Nanobody variants against a DUF3037 domain-containing protein

The target is a DUF3037 domain-containing protein from Bacteroidales: MQGKHLYEYAVIRLVPKVEREEFFNVGVILFSKKANFIKSVCLVNEEKLKLYVSEVDRELVFAHLDVFNKICSGSKDGGPIAQLDVPERFRWLTAVRSSCIQTSRPHAGFSDDLDRTLERLFKELVL

The starting nanobody, numbered sequentially along its chain, is: EVQLVESGGGLVQPGGSLRLSCAASGFTYSNYEDSWVRQAPGKGLEWIGRINSGGSTYYNPSLQSLVTISRDNSKNTLYLQMNSLRAEDTATYYCARSYEGLFGLFPYWGQGTTVTVSS

Computed backbone of the complex, before any changes:
């Protein structure tokens, strides 16, 4: 057995104003059905965020990310969406298109250490 | 404490109409978007529609002809009018409140009210 897991990941994006079609990356979410794994890592670059303060409320950005992470982790206070199973939570979180927090489409890969893969993707795509 | 409380569910015959209410209390922020979401037995969640802080409505295209969302600001109450109900509309109906711009990421939910469409 190679010990590899099929995974899907998506980049989490901050979209200050949809009409400008501009965004920057603020996190990564990674999912593996067979491993029953879903996890996100987020960091908002404050210097980039300052460039958009006239278009987006900082408090609402962090509120959006908080709810995103509650749904991702399956938190009891994340509402009915957070109580869905792991595959459905991933599908919901990657289908959201109308908020200031969106994702890329999912991308597939194989990994023998899902947490390490998530950290690598985060460093490559967000930092 | 902030609350959303749905009411108005029950048994209704096919072809009938029903209006659901969602009473909001304890909220101090003024820029909300309110949504109706339903879950049929054994199924996932289906978003019905929303109303923004300015009163504009947006609907799931597959349900748009069957439903109307409104809000009475003097009573702090959200409404869902449903017409021409069919058995497939049997579900638990939730109201959810989000900050403006948070569509799809709902920090506040009601307990749900059950609608059963049966002869």
């Amino acid at each position: 057995m190679q010990g590899k897991h099929l995974y899907e990941y998506a980049v989490i994006r901050l979209v200050p104003k949809v009409e400008r079609e501009e965004f920057f990356n603020v996190g990564v979410i990674l999912f593996s059905k067979k491993a029953n794994f879903i996890k996100s890592v987020c960091l908002v670059n404050e210097e980039k965020l300052k460039l958009y303060v006239s278009e987006v409320d900082r408090e609402l950005v962090f509120a959006h990310l908080d709810v995103f992470n509650k749904i991702c982790s399956g938190s009891k206070d994340g509402g009915p969406i957070a109580q869905l199973d792991v595959p459905e939570r991933f599908r919901w979180l990657t289908a959201v298109r109308s908020s200031c927090i969106q994702t890329s489409r999912p991308h597939a890969g194989f990994s023998d250490d899902l947490d390490r893969t998530l950290e690598r993707l985060f460093k490559e795509l967000v930092l | 404490e902030v609350q959303l409380v749905e009411s108005g569910g029950g048994l209704v015959q096919p072809g009938g109409s029903l209006r659901l209410s969602c009473a909001a209390s304890g909220f101090t922020y003024s820029n909300y978007e309110d949504s109706w979401v339903r879950q049929a037995p054994g199924k996932g969640l289906e978003w019905i529609g929303r109303i923004n802080s300015g009163g504009s409505t947006y609907y799931n295209p597959s349900l748009q002809s069957l439903v109307t969302i409104s809000r009475d600001n003097s009573k702090n109450t959200l409404y869902l009018q449903m017409n021409s109900l069919r058995a497939e509309d049997t579900a638990t109906y939730y109201c959810a409140r989000s900050y403006e711009g948070l569509f799809g990421l709902f920090p506040y939910w009601g307990q749900g009210t059950t609608v059963t469409v049966s002869s």

All structures and effects on binding described here are computed rather than measured, and they may be mistaken.

1. Y99->V/G101->T, in the binder's CDR3 loop, makes the modelled interaction much weaker than that of the starting design, which remains the incumbent. Binder Y99 originally rests against target helix residues L60 and A63, while G101 forms a backbone-to-backbone hydrogen bond with target C100. The variant has no reliable pose, so its contacts are unknown. Both new side chains branch close to the backbone and may distort the loop, but their effects cannot be separated.

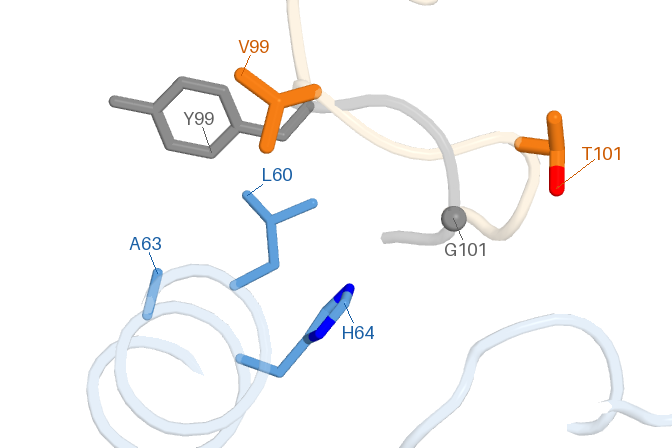
Y99->V/G101->T is overlaid on the incumbent's pose, with old side chains in gray, new ones in orange, and target L60, A63 and H64 in blue. These views use one predicted model apiece and draw its polar contacts as dashes; some don't hold up in repeat predictions, and the text doesn't count them.

2. With Y99->F/E100->Y, the predicted interaction gets weaker. Phenylalanine keeps the ring that meets target L60 and A63 but lacks the hydroxyl. Its CDR3 neighbour E100, which has no stable target contact, trades a negative charge for an aromatic ring. The new binding arrangement is uncertain, and either mutation could be responsible.

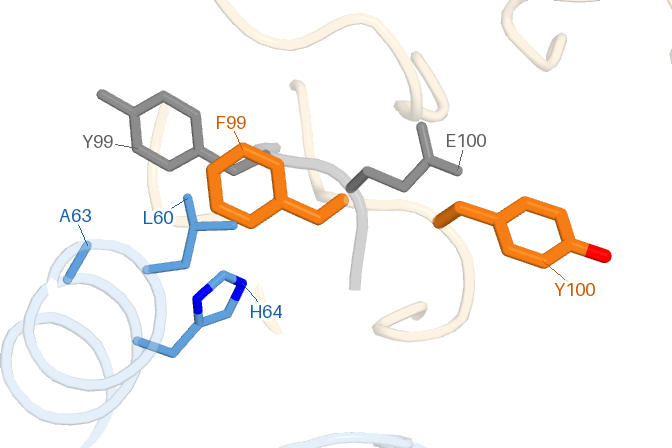
Y99->F/E100->Y is shown with target L60, A63 and H64.

3. G101->W alone greatly weakens the modelled interaction. In the incumbent, this glycine brings the CDR3 backbone close enough to hydrogen-bond with the backbone of target loop residue C100. The tryptophan variant cannot be placed with confidence. A reasonable inference is that such a close approach depends on glycine's small size or its unusual freedom of backbone angles.

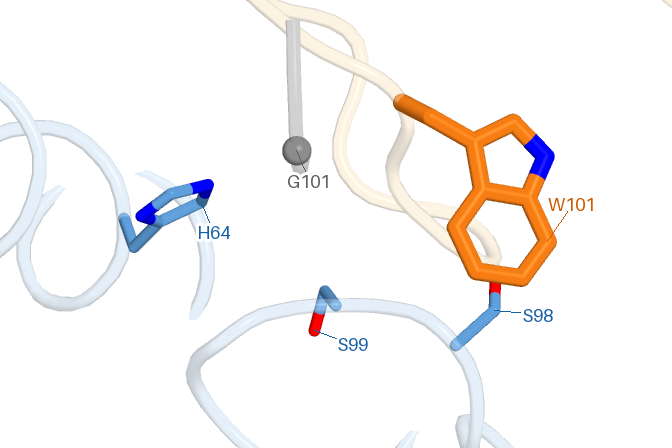
G101->W is superimposed on the incumbent's pose beside target H64, S98 and S99.

4. The mutation F103->E gives a weaker computed interaction. F103, in CDR3, only grazes target V96, S98 and S99, and no dependable pose emerges with glutamate. Such light contacts do not readily explain the loss. The ring may help organize the binder's loop, or a charge may be costly so near the interface.

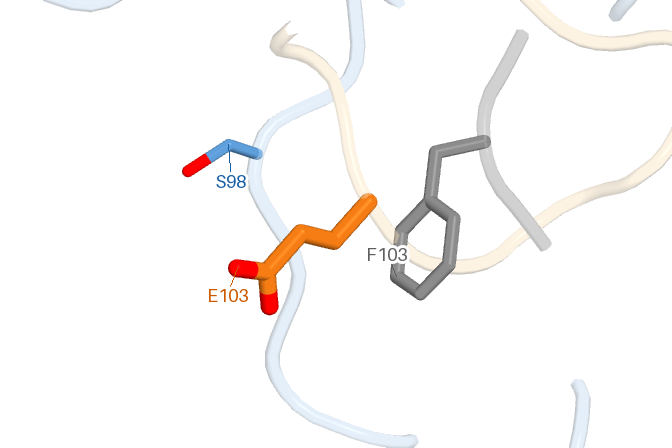
F103->E appears with target S98.

5. Combining R50->G/Y99->E weakens the modelled interaction. Binder R50 lies in CDR2 and makes no consistent contact with the target, whereas Y99 covers the nonpolar target side chains L60 and A63. Glutamate is probably a poor partner for that patch, although removing the arginine could also disturb the binder itself. The variant's pose is too uncertain to distinguish these possibilities.

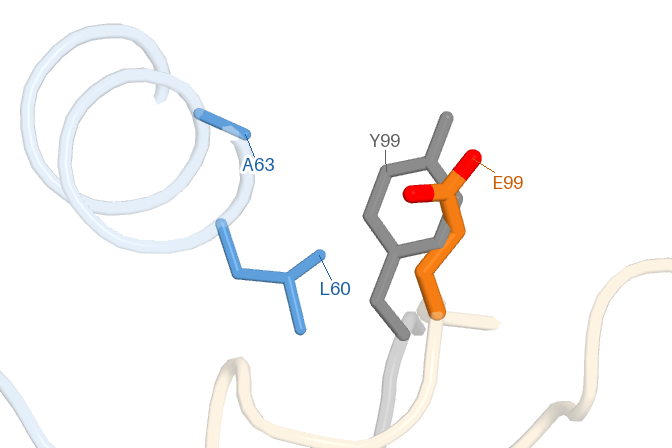
Y99->E is laid onto the incumbent's pose near target L60 and A63.

6. For F103->V/F106->M, the predicted interaction is weaker than the incumbent's. Both CDR3 phenylalanines make only glancing contact, F103 with target V96, S98 and S99, and F106 with target V67, I81 and W92. The replacements remain hydrophobic, yet the design has no well-defined pose. Ring shape may therefore matter at one or both positions, perhaps by supporting the loop.

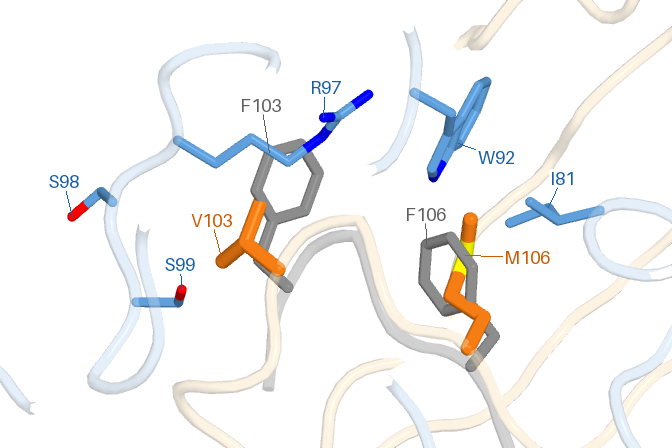
F103->V/F106->M is drawn with target I81, W92, R97, S98 and S99.

7. L102->F/L105->E causes a large drop in modelled interaction strength. In the incumbent's CDR3, L102 leans on target H64, and L105 sits among target H64, V67, F68 and I101. The new contacts are unresolved. Burying glutamate in this mostly hydrophobic site would mean stripping water from a charge, which makes it the likelier culprit, but the phenylalanine is not tested separately.

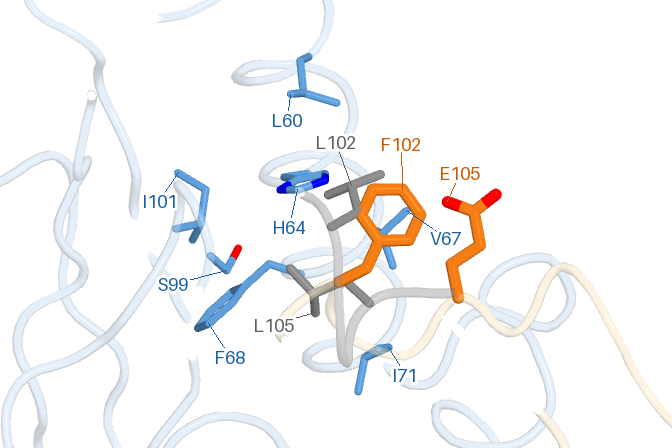
L102->F/L105->E is shown among target L60, H64, V67, F68 and I101.

8. The computed interaction becomes much weaker with L105->Y/P107->Y. Binder L105 and P107 both touch V67 on the target helix, and L105 also reaches target H64, F68 and I101. Two bulky rings with polar tips may be more than this surface can accommodate. Without a trustworthy pose for the variant, crowding remains a hypothesis.

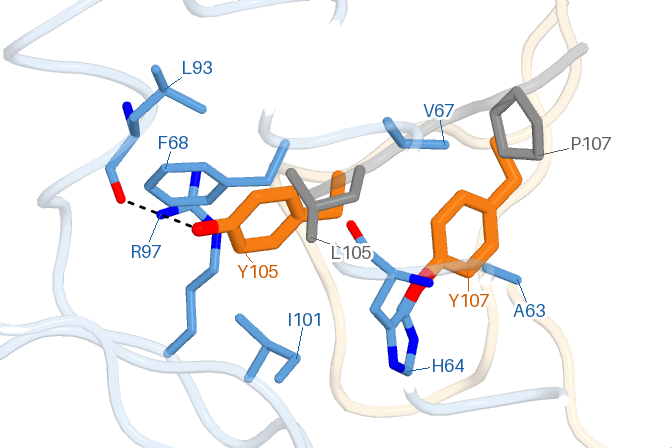
L105->Y/P107->Y appears beside target A63, H64, V67, F68 and I101.

9. G104->L/F106->M leaves the modelled interaction weaker. G104, in CDR3, normally makes a backbone hydrogen bond to target W92, a residue that binder F106 also brushes. A side chain at position 104 could disturb the loop geometry behind that bond. However, the variant has no settled pose, and the methionine may contribute as well.

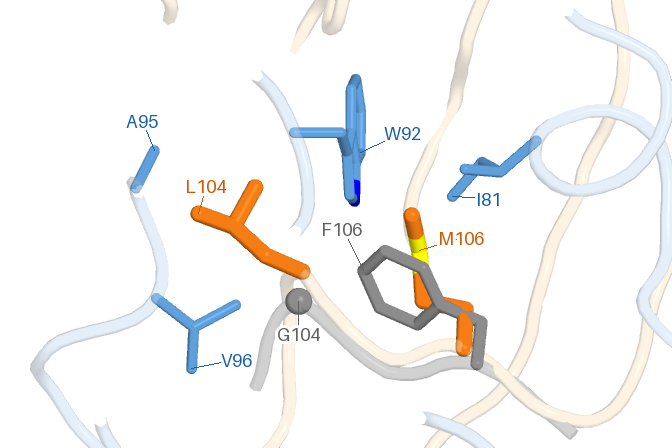
G104->L/F106->M is pictured with target I81, W92, A95 and V96.

10. With Y99->P, the predicted interaction weakens sharply. The mutation removes the ring that lies against target L60 and A63, and no replacement contacts can be assigned. Proline also restricts the backbone and lacks an amide hydrogen, so the damage plausibly extends beyond local packing to the shape of CDR3.

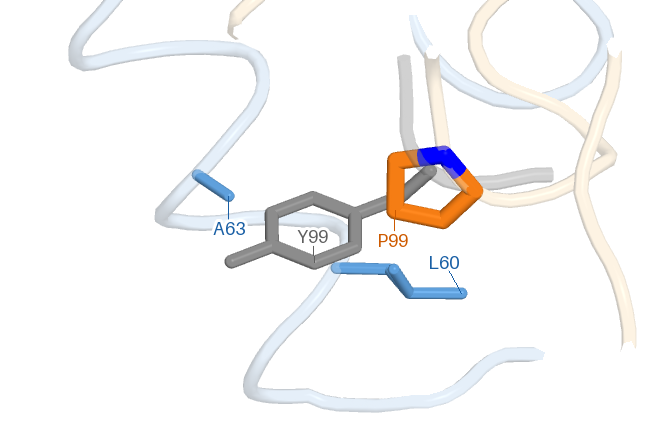
Y99->P is shown next to target L60 and A63.

11. G101->P yields a weaker modelled interaction. Whether the backbone hydrogen bond to target C100 survives is unknown, because the binder's placement is uncertain. Proline cannot donate such a bond and allows few of the conformations open to glycine. Together with the threonine and tryptophan designs, this suggests that position 101 is valuable for its backbone geometry.

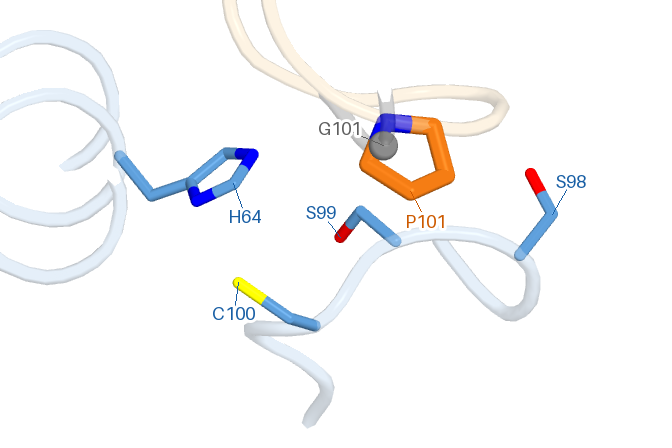
G101->P is overlaid on the incumbent's pose with target H64, S98, S99 and C100.

12. The pair F103->H/L105->V makes the computed interaction far weaker. Histidine puts a more polar ring where F103 skims target V96, S98 and S99. Valine is a carbon smaller than leucine and may underfill the site formed by target H64, V67, F68 and I101. Both explanations are tentative, since the mutations come together and the resulting pose is unreliable.

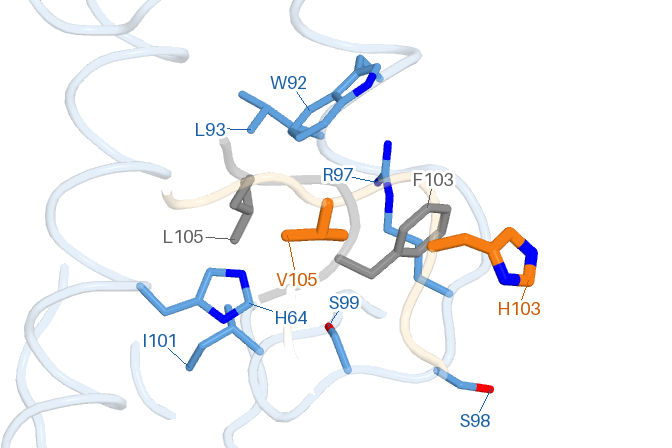
F103->H/L105->V is drawn among target H64, W92, R97, S98, S99 and I101.

13. Under E33->Y/Y99->F, the modelled interaction gets weaker. Binder E33, in CDR1, has no persistent target contact, and it is unclear whether F99 keeps the tyrosine's packing against target L60 and A63. Both designs containing F99 lose ground, which hints that the hydroxyl is useful. Each carries another mutation, though, and the known contacts show no role for that group.

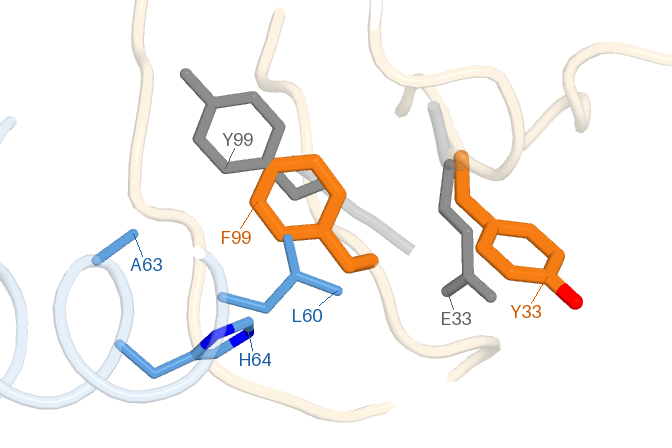
E33->Y/Y99->F is shown with target L60, A63 and H64.

14. Y99->N on its own weakens the predicted interaction. Asparagine is small and polar, with much less surface to offer target L60 and A63, and the variant takes up no clear pose. Because this mutation is isolated and restricts the backbone less than proline, it is better evidence that the tyrosine side chain itself contributes.

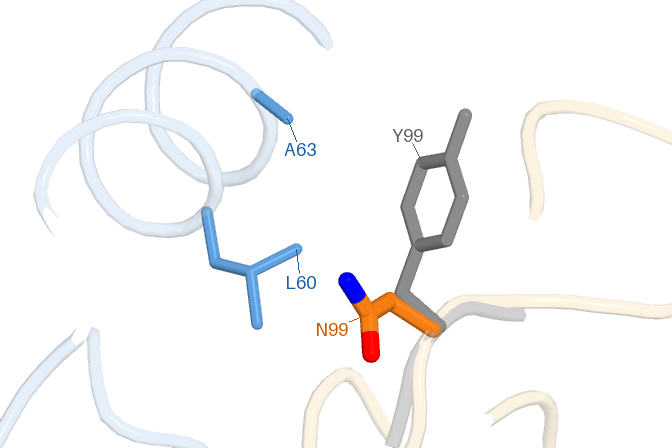
Y99->N is superimposed on the incumbent's pose beside target L60 and A63.

15. A much weaker modelled interaction follows from R50->I/G104->A, so the starting design is still the incumbent. Alanine adds just a methyl group where binder G104 makes its backbone hydrogen bond to target W92, and the new contacts cannot be determined. The design with the larger L104 suffers less, so bulk alone does not explain this result. The CDR2 mutation may share the blame, even though R50 has no regular contact with the target.

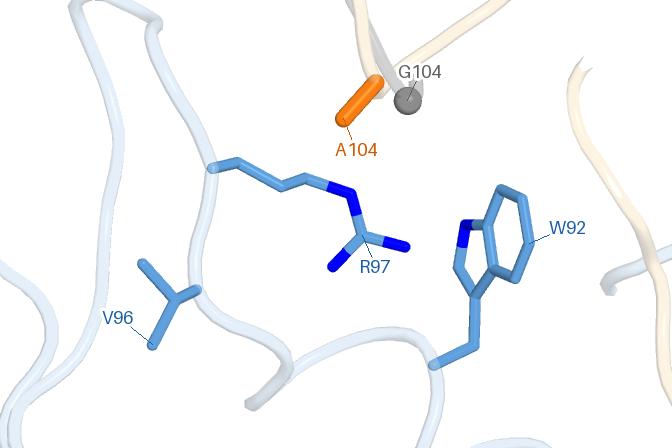
G104->A appears with target W92, V96 and R97.

16. P107->L makes the modelled interaction stronger, and this design becomes the incumbent. Where proline touches target V67, leucine lies against A63 and H64 on the same helix. Elsewhere in CDR3, Y99 gains a backbone hydrogen bond to target H64, and L102 gains contact with target I101. Leucine offers a longer nonpolar side chain and a freer backbone, either of which may let the loop settle more closely against the target.

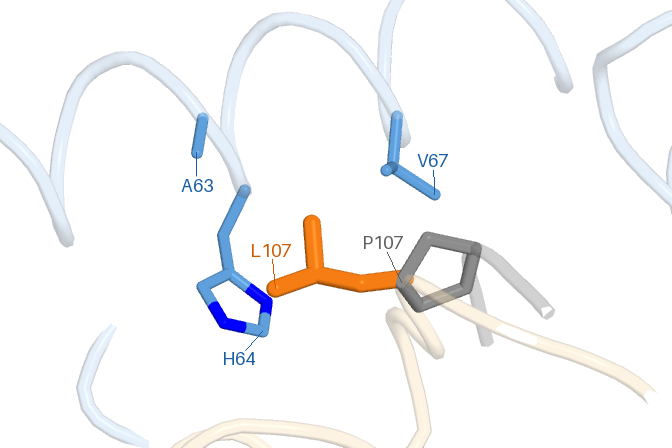
P107->L is shown beside target A63, H64 and V67.

17. Adding L102->W/L105->I to the incumbent, with L107 retained, makes the modelled interaction much stronger, and both mutations are kept. Binder L102 contacts target H64, C100 and I101; tryptophan preserves these contacts and extends to target L14, V56, L60 and V61. At position 105, leucine has a backbone hydrogen bond to target H64 and touches F68 and I101, whereas isoleucine nestles against target H64, V67 and F68. Binder Y99 loses its backbone hydrogen bond to target H64, while binder S98 gains a hydrogen bond to that histidine and binder F103 gains a backbone hydrogen bond to target S99. The broad indole ring plausibly fills hydrophobic space that leucine cannot reach, but neither mutation is tested alone, so the credit belongs to the pair.

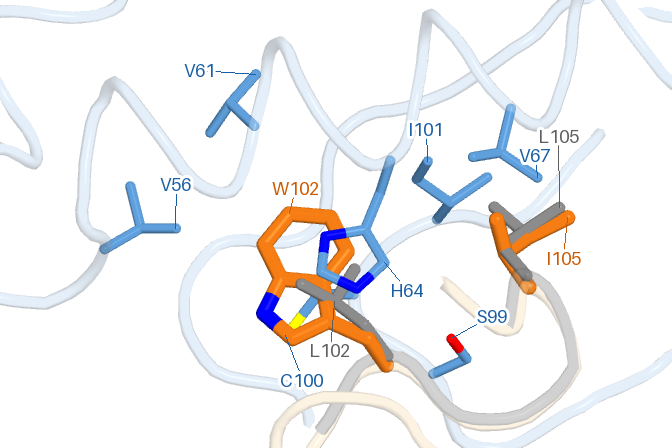
L102->W/L105->I is drawn with target V56, V61, H64, V67, S99, C100 and I101.

The best design overall carries L102->W/L105->I/P107->L, and its predicted interaction is much stronger than that of the start, with a confidently modelled interface. Its sequence is: EVQLVESGGGLVQPGGSLRLSCAASGFTYSNYEDSWVRQAPGKGLEWIGRINSGGSTYYNPSLQSLVTISRDNSKNTLYLQMNSLRAEDTATYYCARSYEGWFGIFLYWGQGTTVTVSS

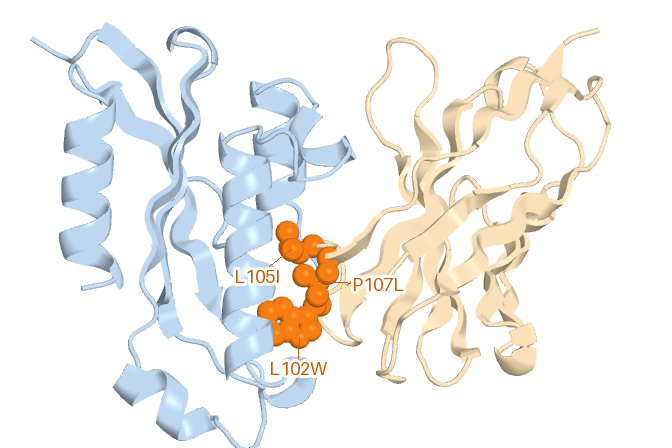
The whole final complex is shown with the target in pale blue, the binder in pale orange, and the side chains from L102->W/L105->I/P107->L as orange spheres.

For this target, the predictions favor a CDR3 that lays hydrophobic side chains along the helix around target H64 and makes backbone hydrogen bonds nearby. The preferred combination has a large aromatic residue at binder position 102, with tryptophan reaching target L14, V56, L60 and V61, and a medium-sized aliphatic residue at 105, with isoleucine against target V67 and F68. Leucine is favored over proline at 107, and tyrosine over every alternative tried at 99. Binder S98 supplies a small polar partner for target H64.

The predictions also favor keeping glycine at binder positions 101 and 104, which make backbone hydrogen bonds to target C100 and W92, and phenylalanine at 103 and 106, which in the final model rest on target R97 and I81. Binder framework residues L45, Y94 and W109 together cover the nonpolar target patch of P80, I81 and L84, although no design tests them.

The clearest things to avoid, judging by predictions for single mutations, are proline or a small polar residue at binder position 99, a bulky or rigid residue at 101, and a negative charge at 103. Paired mutations argue more tentatively against any side chain at 104, methionine at 106, and a charged, aromatic or undersized residue at 105.